# Mutating a minibinder against acyl-homoserine-lactone synthase

The target is acyl-homoserine-lactone synthase from Pseudomonadota.

Target sequence: MALQINIAARREFQSRDLWEMHTLRAKVFQGRLGWEVPVLSGMEIDGYDALDPHYMMMREPGAGAKAGILRGCWRLLPTEGPYMLKDSFSQLLHGQPAPCDEHIWELSRFAIETGGSSHFGFSEITMESISAIIRYGHEHGIERYVTVTTTAIERLLRRAGVVTERLGPPLVIGIETAVALYVDIEPTCEVLFDRRLAS

Starting binder: MKLTKAEYNFLMRTIVFLEVLGNLDGLSEEEKDIVFDIFDKVEYSEEPFSVIYKKLLEAAKDYPDALKILKEGYEQYKAGLVSDYEKIN

In silico complex, binder last:
């Protein structure tokens, strides 16, 4: 069984897909961020979702007429508009200008859920997500992603072979040690597409 | 009168909630008009936010899901949870 990945603009997804994603985000983020991530009607939605972002959604394969279970998502925002590093976490720029470039997109809202009857483990879904997002960037002329994340996730990305570069030192934000990272697409393609050799 | 960033975020966030729920629940055309009304007010209204909000509550009075979203979202906005992009996670 292979995970099914769909990356598209918000307006191209069906409403049931969007409901499932916002529900998955609520489940994953509410416990970690507590009441600082306002959940309403079981869904986690912020103002950036209104900007017609792109999403990656990862599903188990469906059976017959049933769609497969949503297991992961990521959000992609162009740096030419509003995005979280620039407009919500600008302290992580440490006084540097925010990227604004058609070849740089922001990743946010990475969520993986493996509960219930999952046929896939967390590491497996994570690695498939990373491979897919890097392949998407390469195929669509993206040179770099930028993301606000934790130092724990930074370590996970680096162990997975993702080539990252900090924009500046980490800061404690809420209960997390947060950092802004570039992800370099071409160098990461070189690592990931030869992963069986590099291990 | 222009909306503040926080007022804009509240209204746009509300649109997203209502679009997701409305399309799933098979709402009547009248009930779907609330979504269009919010979008229209965000884009074109020159009324103060308090007037816009009261008009939206009246439009949603017979639509319990929309009314719930408006009221609960408004309380989160008042609590500073949906004030601008810099405070939305």
């Amino acid at each position: 069984m292979a995970l099914q990945i769909n990356i598209a603009a918000r307006r191209e997804f069906q409403s049931r897909d969007l409901w499932e994603m916002h529900t998955l985000r609520a489940k994953v983020f509410q416990g970690r961020l507590g009441w600082e991530v306002p959940v309403l009607s079981g869904m986690e939605i912020d103002g950036y979702d209104a900007l017609d972002p792109h999403y990656m959604m990862m599903r188990e394969p469906g059976a017959g007429a049933k769609a497969g279970i949503l297991r992961g998502c990521w959000r992609l925002l162009p740096t030419e508009g509003p995005y979280m590093l620039k407009d919500s976490f600008s302290q992580l720029l440490h006084g540097q200008p925010a990227p604004c470039d058609e070849h740089i997109w922001e990743l946010s809202r990475f969520a993986i859920e493996t509960g219930g009857s999952s046929h896939f483990g967390f590491s497996e879904i994570t690695m498939e997500s990373i491979s897919a997002i890097i392949r998407y960037g390469h195929e669509h002329g993206i040179e770099r992603y930028v993301t606000v994340t934790t130092t724990a996730i930074e370590r996970l990305l680096r162990r997975a072979g993702v080539v990252t570069e900090r924009l500046g030192p980490p800061l404690v934000i809420g209960i997390e040690t947060a950092v802004a990272l570039y992800v370099d697409i071409e160098p990461t393609c070189e690592v990931l597409f030869d992963r069986r050799l590099a291990s | 009168m222009k909306l503040t960033k926080a007022e804009y975020n509240f209204l746009m966030r509300t649109i997203v909630f209502l679009e997701v729920l409305g399309n799933l629940d098979g709402l009547s055309e009248e009930e779907k008009d609330i979504v269009f009304d919010i979008f229209d007010k965000v884009e074109y209204s020159e009324e103060p936010f308090s007037v816009i909000y009261k008009k939206l509550l009246e439009a949603a009075k017979d639509y319990p899901d929309a009314l719930k979203i408006l009221k609960e979202g408004y309380e989160q906005y008042k609590a500073g949870l949906v004030s601008d992009y810099e405070k939305i996670n």

Every structure and change in binding described here is a computational prediction, not an experimental observation.

## Round 1. What does Q76→V/E86→R do to the binder?

It is predicted to bind more weakly, so the starting binder remains the working design. Binder Q76 touches target P38 and hydrogen-bonds to the V39 backbone, a bond valine's side chain cannot make. Binder E86 meets target D87 backbone to backbone, which arginine could in principle preserve.

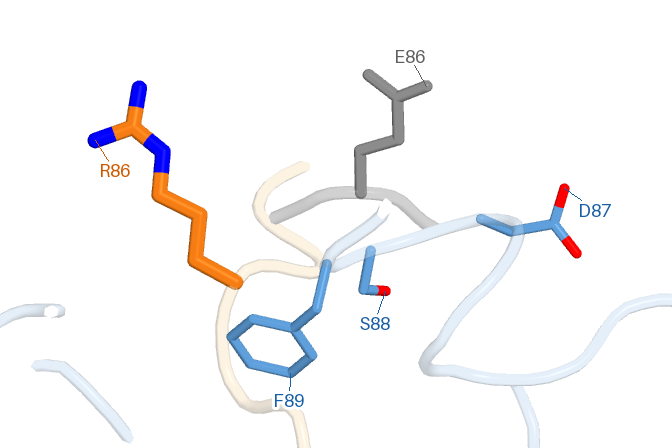
E86→R overlaid on the earlier pose, with the old side chain gray, the new one orange and target D87, S88 and F89 blue. Throughout, dashed lines are the polar contacts of just the one model drawn; the text follows the consensus of the predictions, so the two can differ.

## Round 2. How does M12→I/L81→W/I88→N fare?

These mutations are predicted to be very damaging, and the variant has no reliable placement. Binder M12 rests on target A50 and binder L81 on target P38, while I88 has no consistent partner. Branched isoleucine or bulky tryptophan may fit those small surfaces poorly.

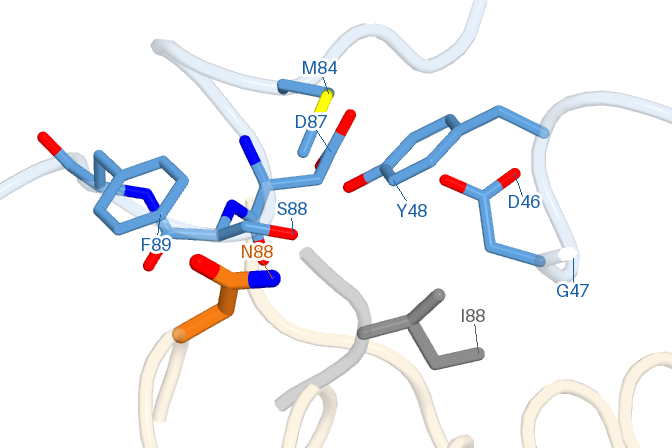
I88→N overlaid on the earlier pose, near target D46, Y48 and F89.

## Round 3. What follows from L24→F/K68→L?

Predicted binding is much weaker. Binder L24 lies against target S15, R16 and W19, whereas binder K68 makes no lasting contact. A rigid ring may crowd the leucine's site, though neither mutation is tested alone.

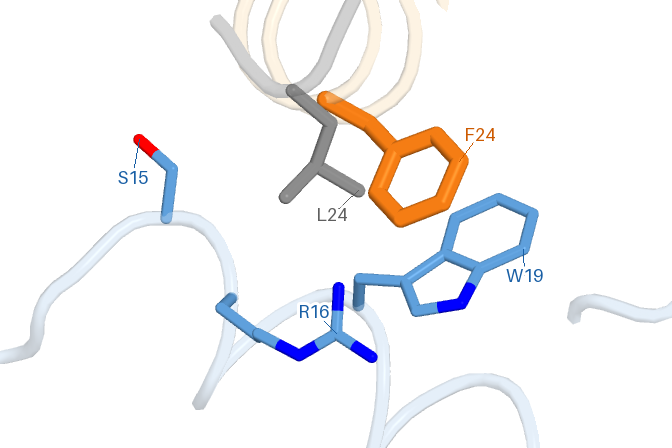
L24→F beside target S15, R16 and W19.

## Round 4. What happens with N23→Y/Q76→F/L81→K?

The variant is predicted to bind far more weakly. Large rings replace the binder amides that hydrogen-bond to target S15 and V39, and a charge replaces the leucine against target P38. Any of these could be responsible.

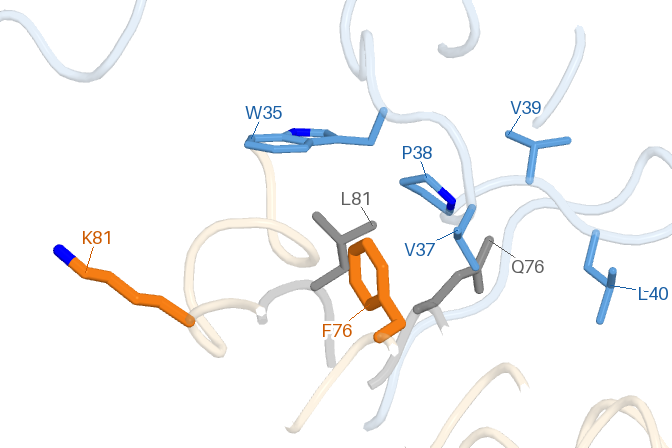
Q76→F/L81→K near target P38, V39 and L40.

## Round 5. How does L21→N/L67→E/E86→S affect the design?

The combination is predicted to be highly damaging. Binder L21 offers target M43 a nonpolar surface that asparagine would probably match poorly. Binder L67 has no regular target partner, so a charge there might act through the binder's own fold.

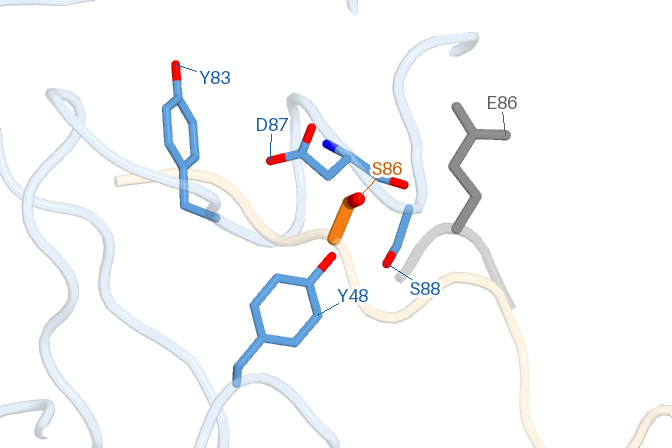
E86→S overlaid on the earlier pose, near target Y48, D87 and S88.

## Round 6. What is the effect of F17→H/N23→D?

This pair is predicted to bind more weakly. Binder F17 sits among hydrophobic target residues L40, M43 and I45, which smaller, more polar histidine may cover less well. Aspartate could still accept a hydrogen bond from target S15, but adds a charge.

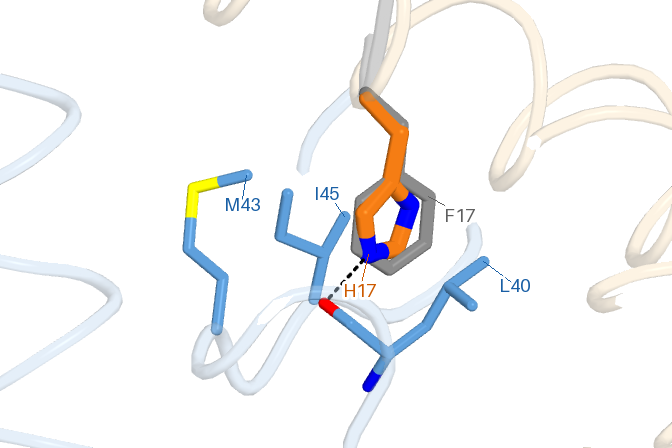
F17→H beside target L40, M43 and I45.

## Round 7. Where does V20→F/L81→I/I88→H lead?

It leads to much weaker predicted binding. Binder V20 nestles against target W19 and M43, where phenylalanine may simply be too large. Without a dependable model of the bound variant, crowding remains an inference.

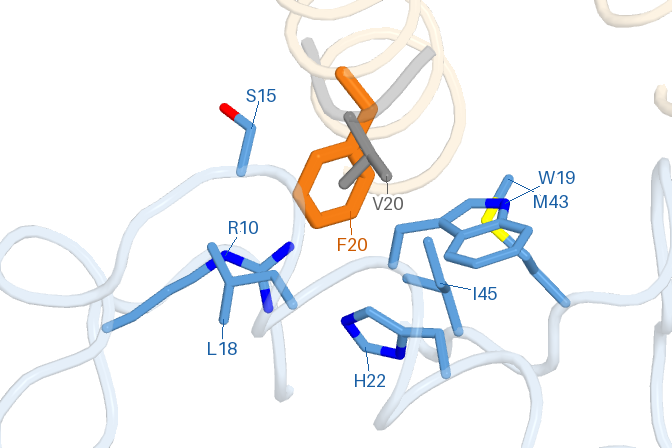
V20→F near target W19, M43 and I45.

## Round 8. What comes of F17→I/N23→W/G73→V?

The set is predicted to be severely damaging. The binder gives up its ring against target L40, M43 and I45 and its amide at target S15. Binder G73 only grazes target L40, but may leave no room for a side chain.

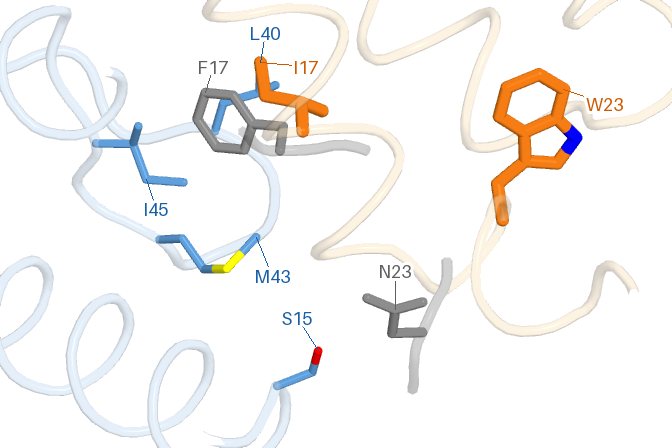
F17→I/N23→W overlaid on the earlier pose, with target S15, L40, M43 and I45.

## Round 9. How does the binder respond to F17→D/Q76→F/E86→Y?

It is predicted to bind far more weakly, leaving the starting sequence as the working design. Burying aspartate among target L40, M43 and I45 would probably be costly, and phenylalanine cannot reproduce binder Q76's hydrogen bond to target V39.

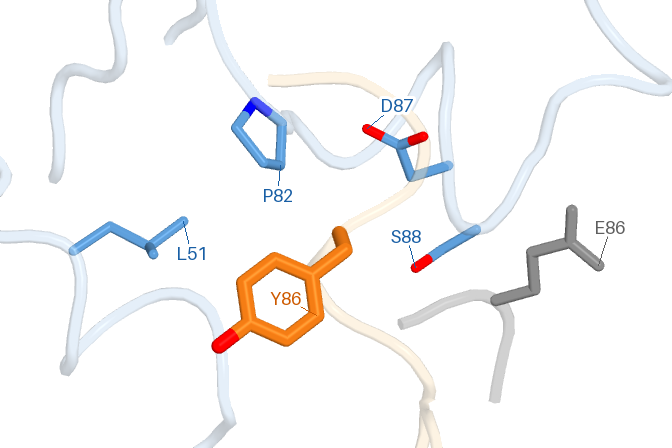
E86→Y overlaid on the earlier pose, near target P82, D87 and S88.

## Round 10. What does F17→Y/K55→E/E86→S change?

This variant is predicted to bind more tightly and becomes the working design. In a shifted pose, binder Y17 keeps the ring contacts with target L40, M43 and I45 and adds hydrogen bonds to the L40 and M43 backbones. Tyrosine plausibly suits a greasy patch edged by polar backbone atoms, although its effect is not isolated. Neither binder E55 nor S86 holds a steady contact, and the backbone bond to target D87 disappears.

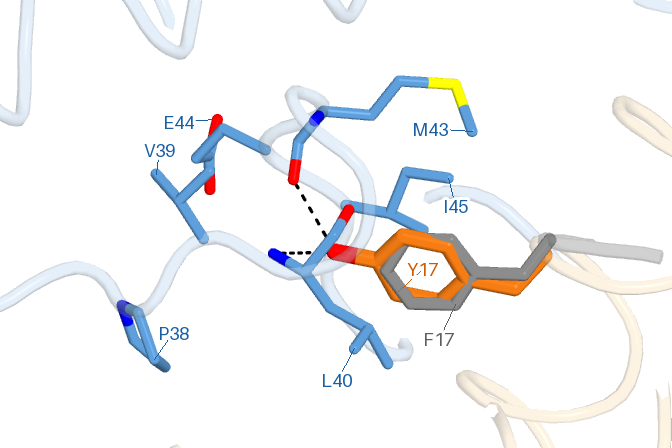
F17→Y among target L40, M43 and I45.

## Round 11. How does R13→N/Y17→F/G73→I compare?

It is predicted to be very damaging and is dropped. Binder R13 hydrogen-bonds to the backbones of target P38 and I45, a span asparagine is probably too short for. The binder also loses the Y17 hydroxyl and gains bulk near target L40.

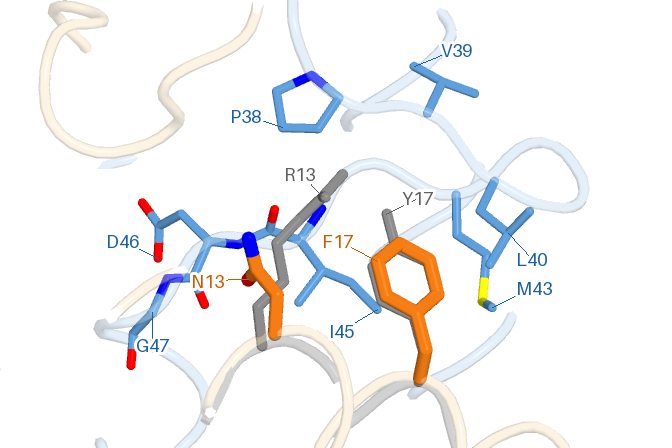
R13→N/Y17→F near target P38, L40, M43 and I45.

## Round 12. What results from E30→K/Y85→R/N89→L?

These mutations are predicted to be advantageous, and all are carried forward. The pose shifts, and where binder N89 had no stable partner, L89 settles against target F89, V148, T149 and A178. Binder I88 also gains target F29, and binder Q76 gains target L40 as binder E72 loses it. Since binder K30 and R85 make no consistent contact, hydrophobic anchoring of the tail is the likeliest explanation.

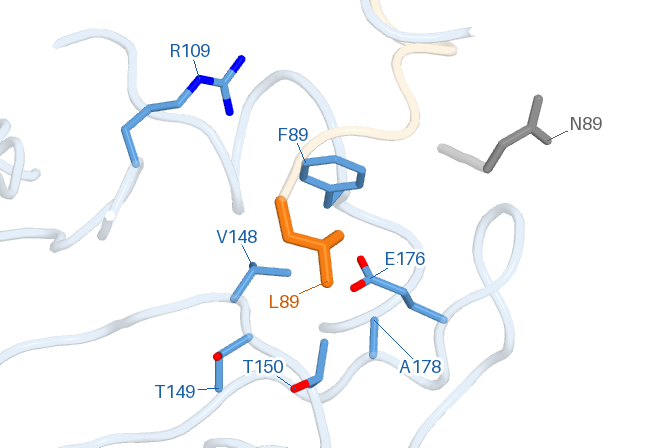
N89→L near target F89, V148, T149 and A178, with the old binder overlaid on the new pose.

## Round 13. What happens with L21→I/G73→N/I88→G?

Binding is predicted to be much weaker, so the working design stands. Binder G88 keeps a backbone hydrogen bond to target R109 but loses isoleucine's packing against target F29, V37, P38, E44 and R109, probably the main cost. Binder I21 retains target M43 but not S41, and binder N73 only brushes target L40.

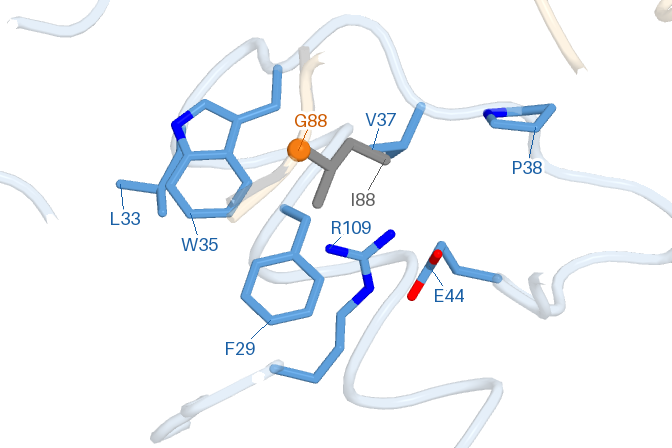
I88→G near target F29, V37, P38 and R109.

## Round 14. How does K5→R/V16→F/S86→K fare?

The trio is predicted to be highly damaging and is set aside. Binder V16 fits against target I45 and A50, where a ring may clash. Arginine could in principle keep binder K5's salt bridge to target D87, but no trustworthy pose is available to check.

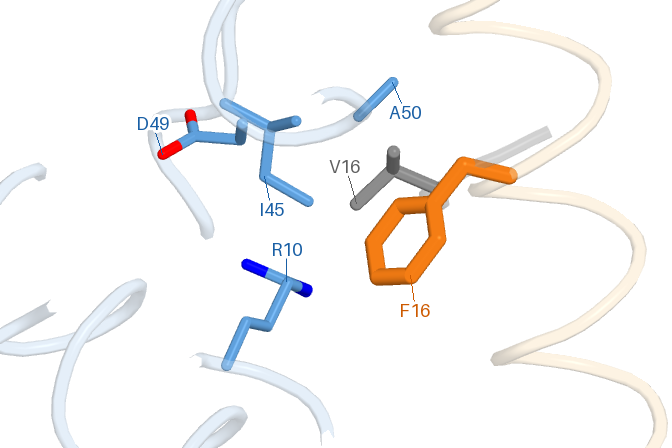
V16→F overlaid on the earlier pose, beside target I45, D49 and A50.

## Round 15. What is the effect of Y17→H/L89→N?

The variant is predicted to bind far more weakly and is not kept. In an altered pose, binder H17 still touches target L40 and I45 but loses M43 and tyrosine's hydrogen bonds. Binder N89 trades leucine's packing for a backbone bond to target V148, which apparently does not compensate.

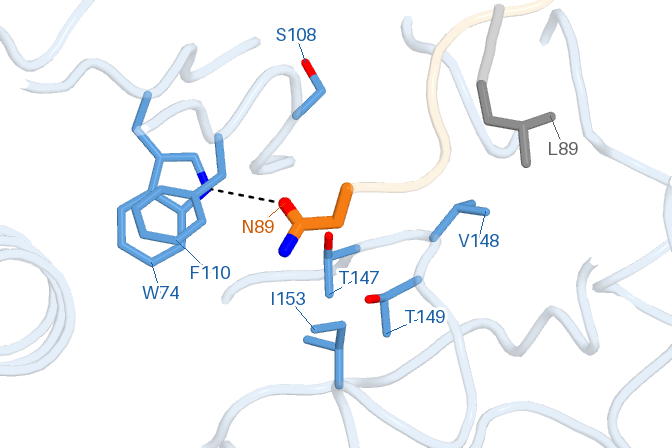
L89→N near target F110, V148 and T149, with the old binder overlaid on the new pose.

## Round 16. What follows from Y17→F/L21→P/L89→N?

Predicted binding is again much weaker, and the working design is unchanged. The binder loses both the Y17 hydroxyl and the terminal leucine. Proline, lacking a backbone NH, may also distort the first helix where it meets target M43.

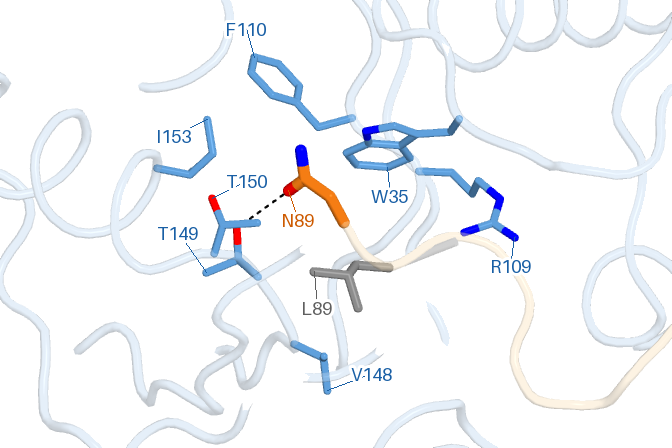
L89→N near target R109, V148 and T149.

## Round 17. What does E31→Q/Y53→F do?

The pair is predicted to be advantageous and is kept. Neither binder position steadily touches the target before or after, so direct contacts do not explain the result. Elsewhere, binder R85 gains a backbone bond to target G47 and lies against G47 and Y48, while binder K5, L81 and K87 lose their links to target D87, P38 and G174, respectively.

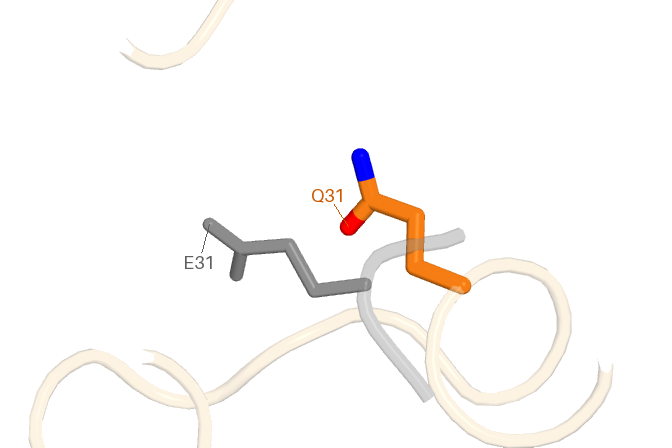
E31→Q with the old binder overlaid on the new pose and no target residue near enough to draw.

## What the target wants from a binder

The best design comes from round 17 and carries F17→Y/E30→K/E31→Q/Y53→F/K55→E/Y85→R/E86→S/N89→L. It is predicted to bind far more tightly than the starting binder.

Final binder: MKLTKAEYNFLMRTIVYLEVLGNLDGLSEKQKDIVFDIFDKVEYSEEPFSVIFKELLEAAKDYPDALKILKEGYEQYKAGLVSDRSKIL

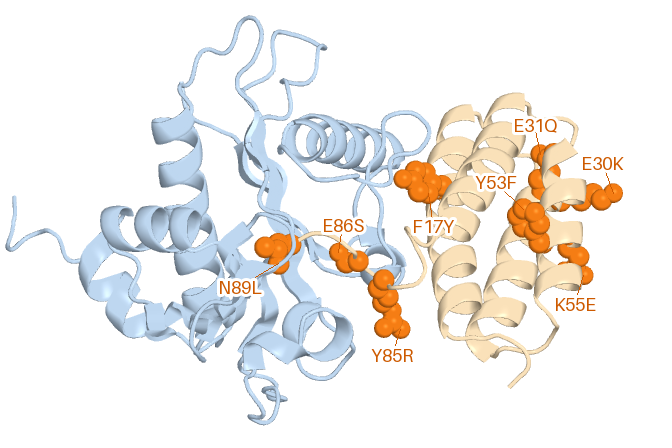
The final complex, with the target pale blue, the binder pale orange and side chains that differ from the start as orange spheres.

On the binder's first helix, the predictions favor tyrosine at 17, covering target L40, M43 and I45 while bonding to their backbones, and a long hydrogen-bond donor, arginine, at 13. Around these, they favor keeping nonpolar M12, V16, V20, L21 and L24, with amides at 23 and 76 for target S15 and V39.

In the binder's tail, they favor aliphatic side chains: I88 for target F29, W35 and V37, and L89 for target F89, V148 and A178. Binder R85 and S86 add hydrogen bonds to target G47 and R109.

They disfavor rings at binder positions 16, 20, 23, 24 and 76, histidine, isoleucine or aspartate at 17, and small or polar residues at 88 and 89. Because every round combines mutations, each of these preferences is an inference.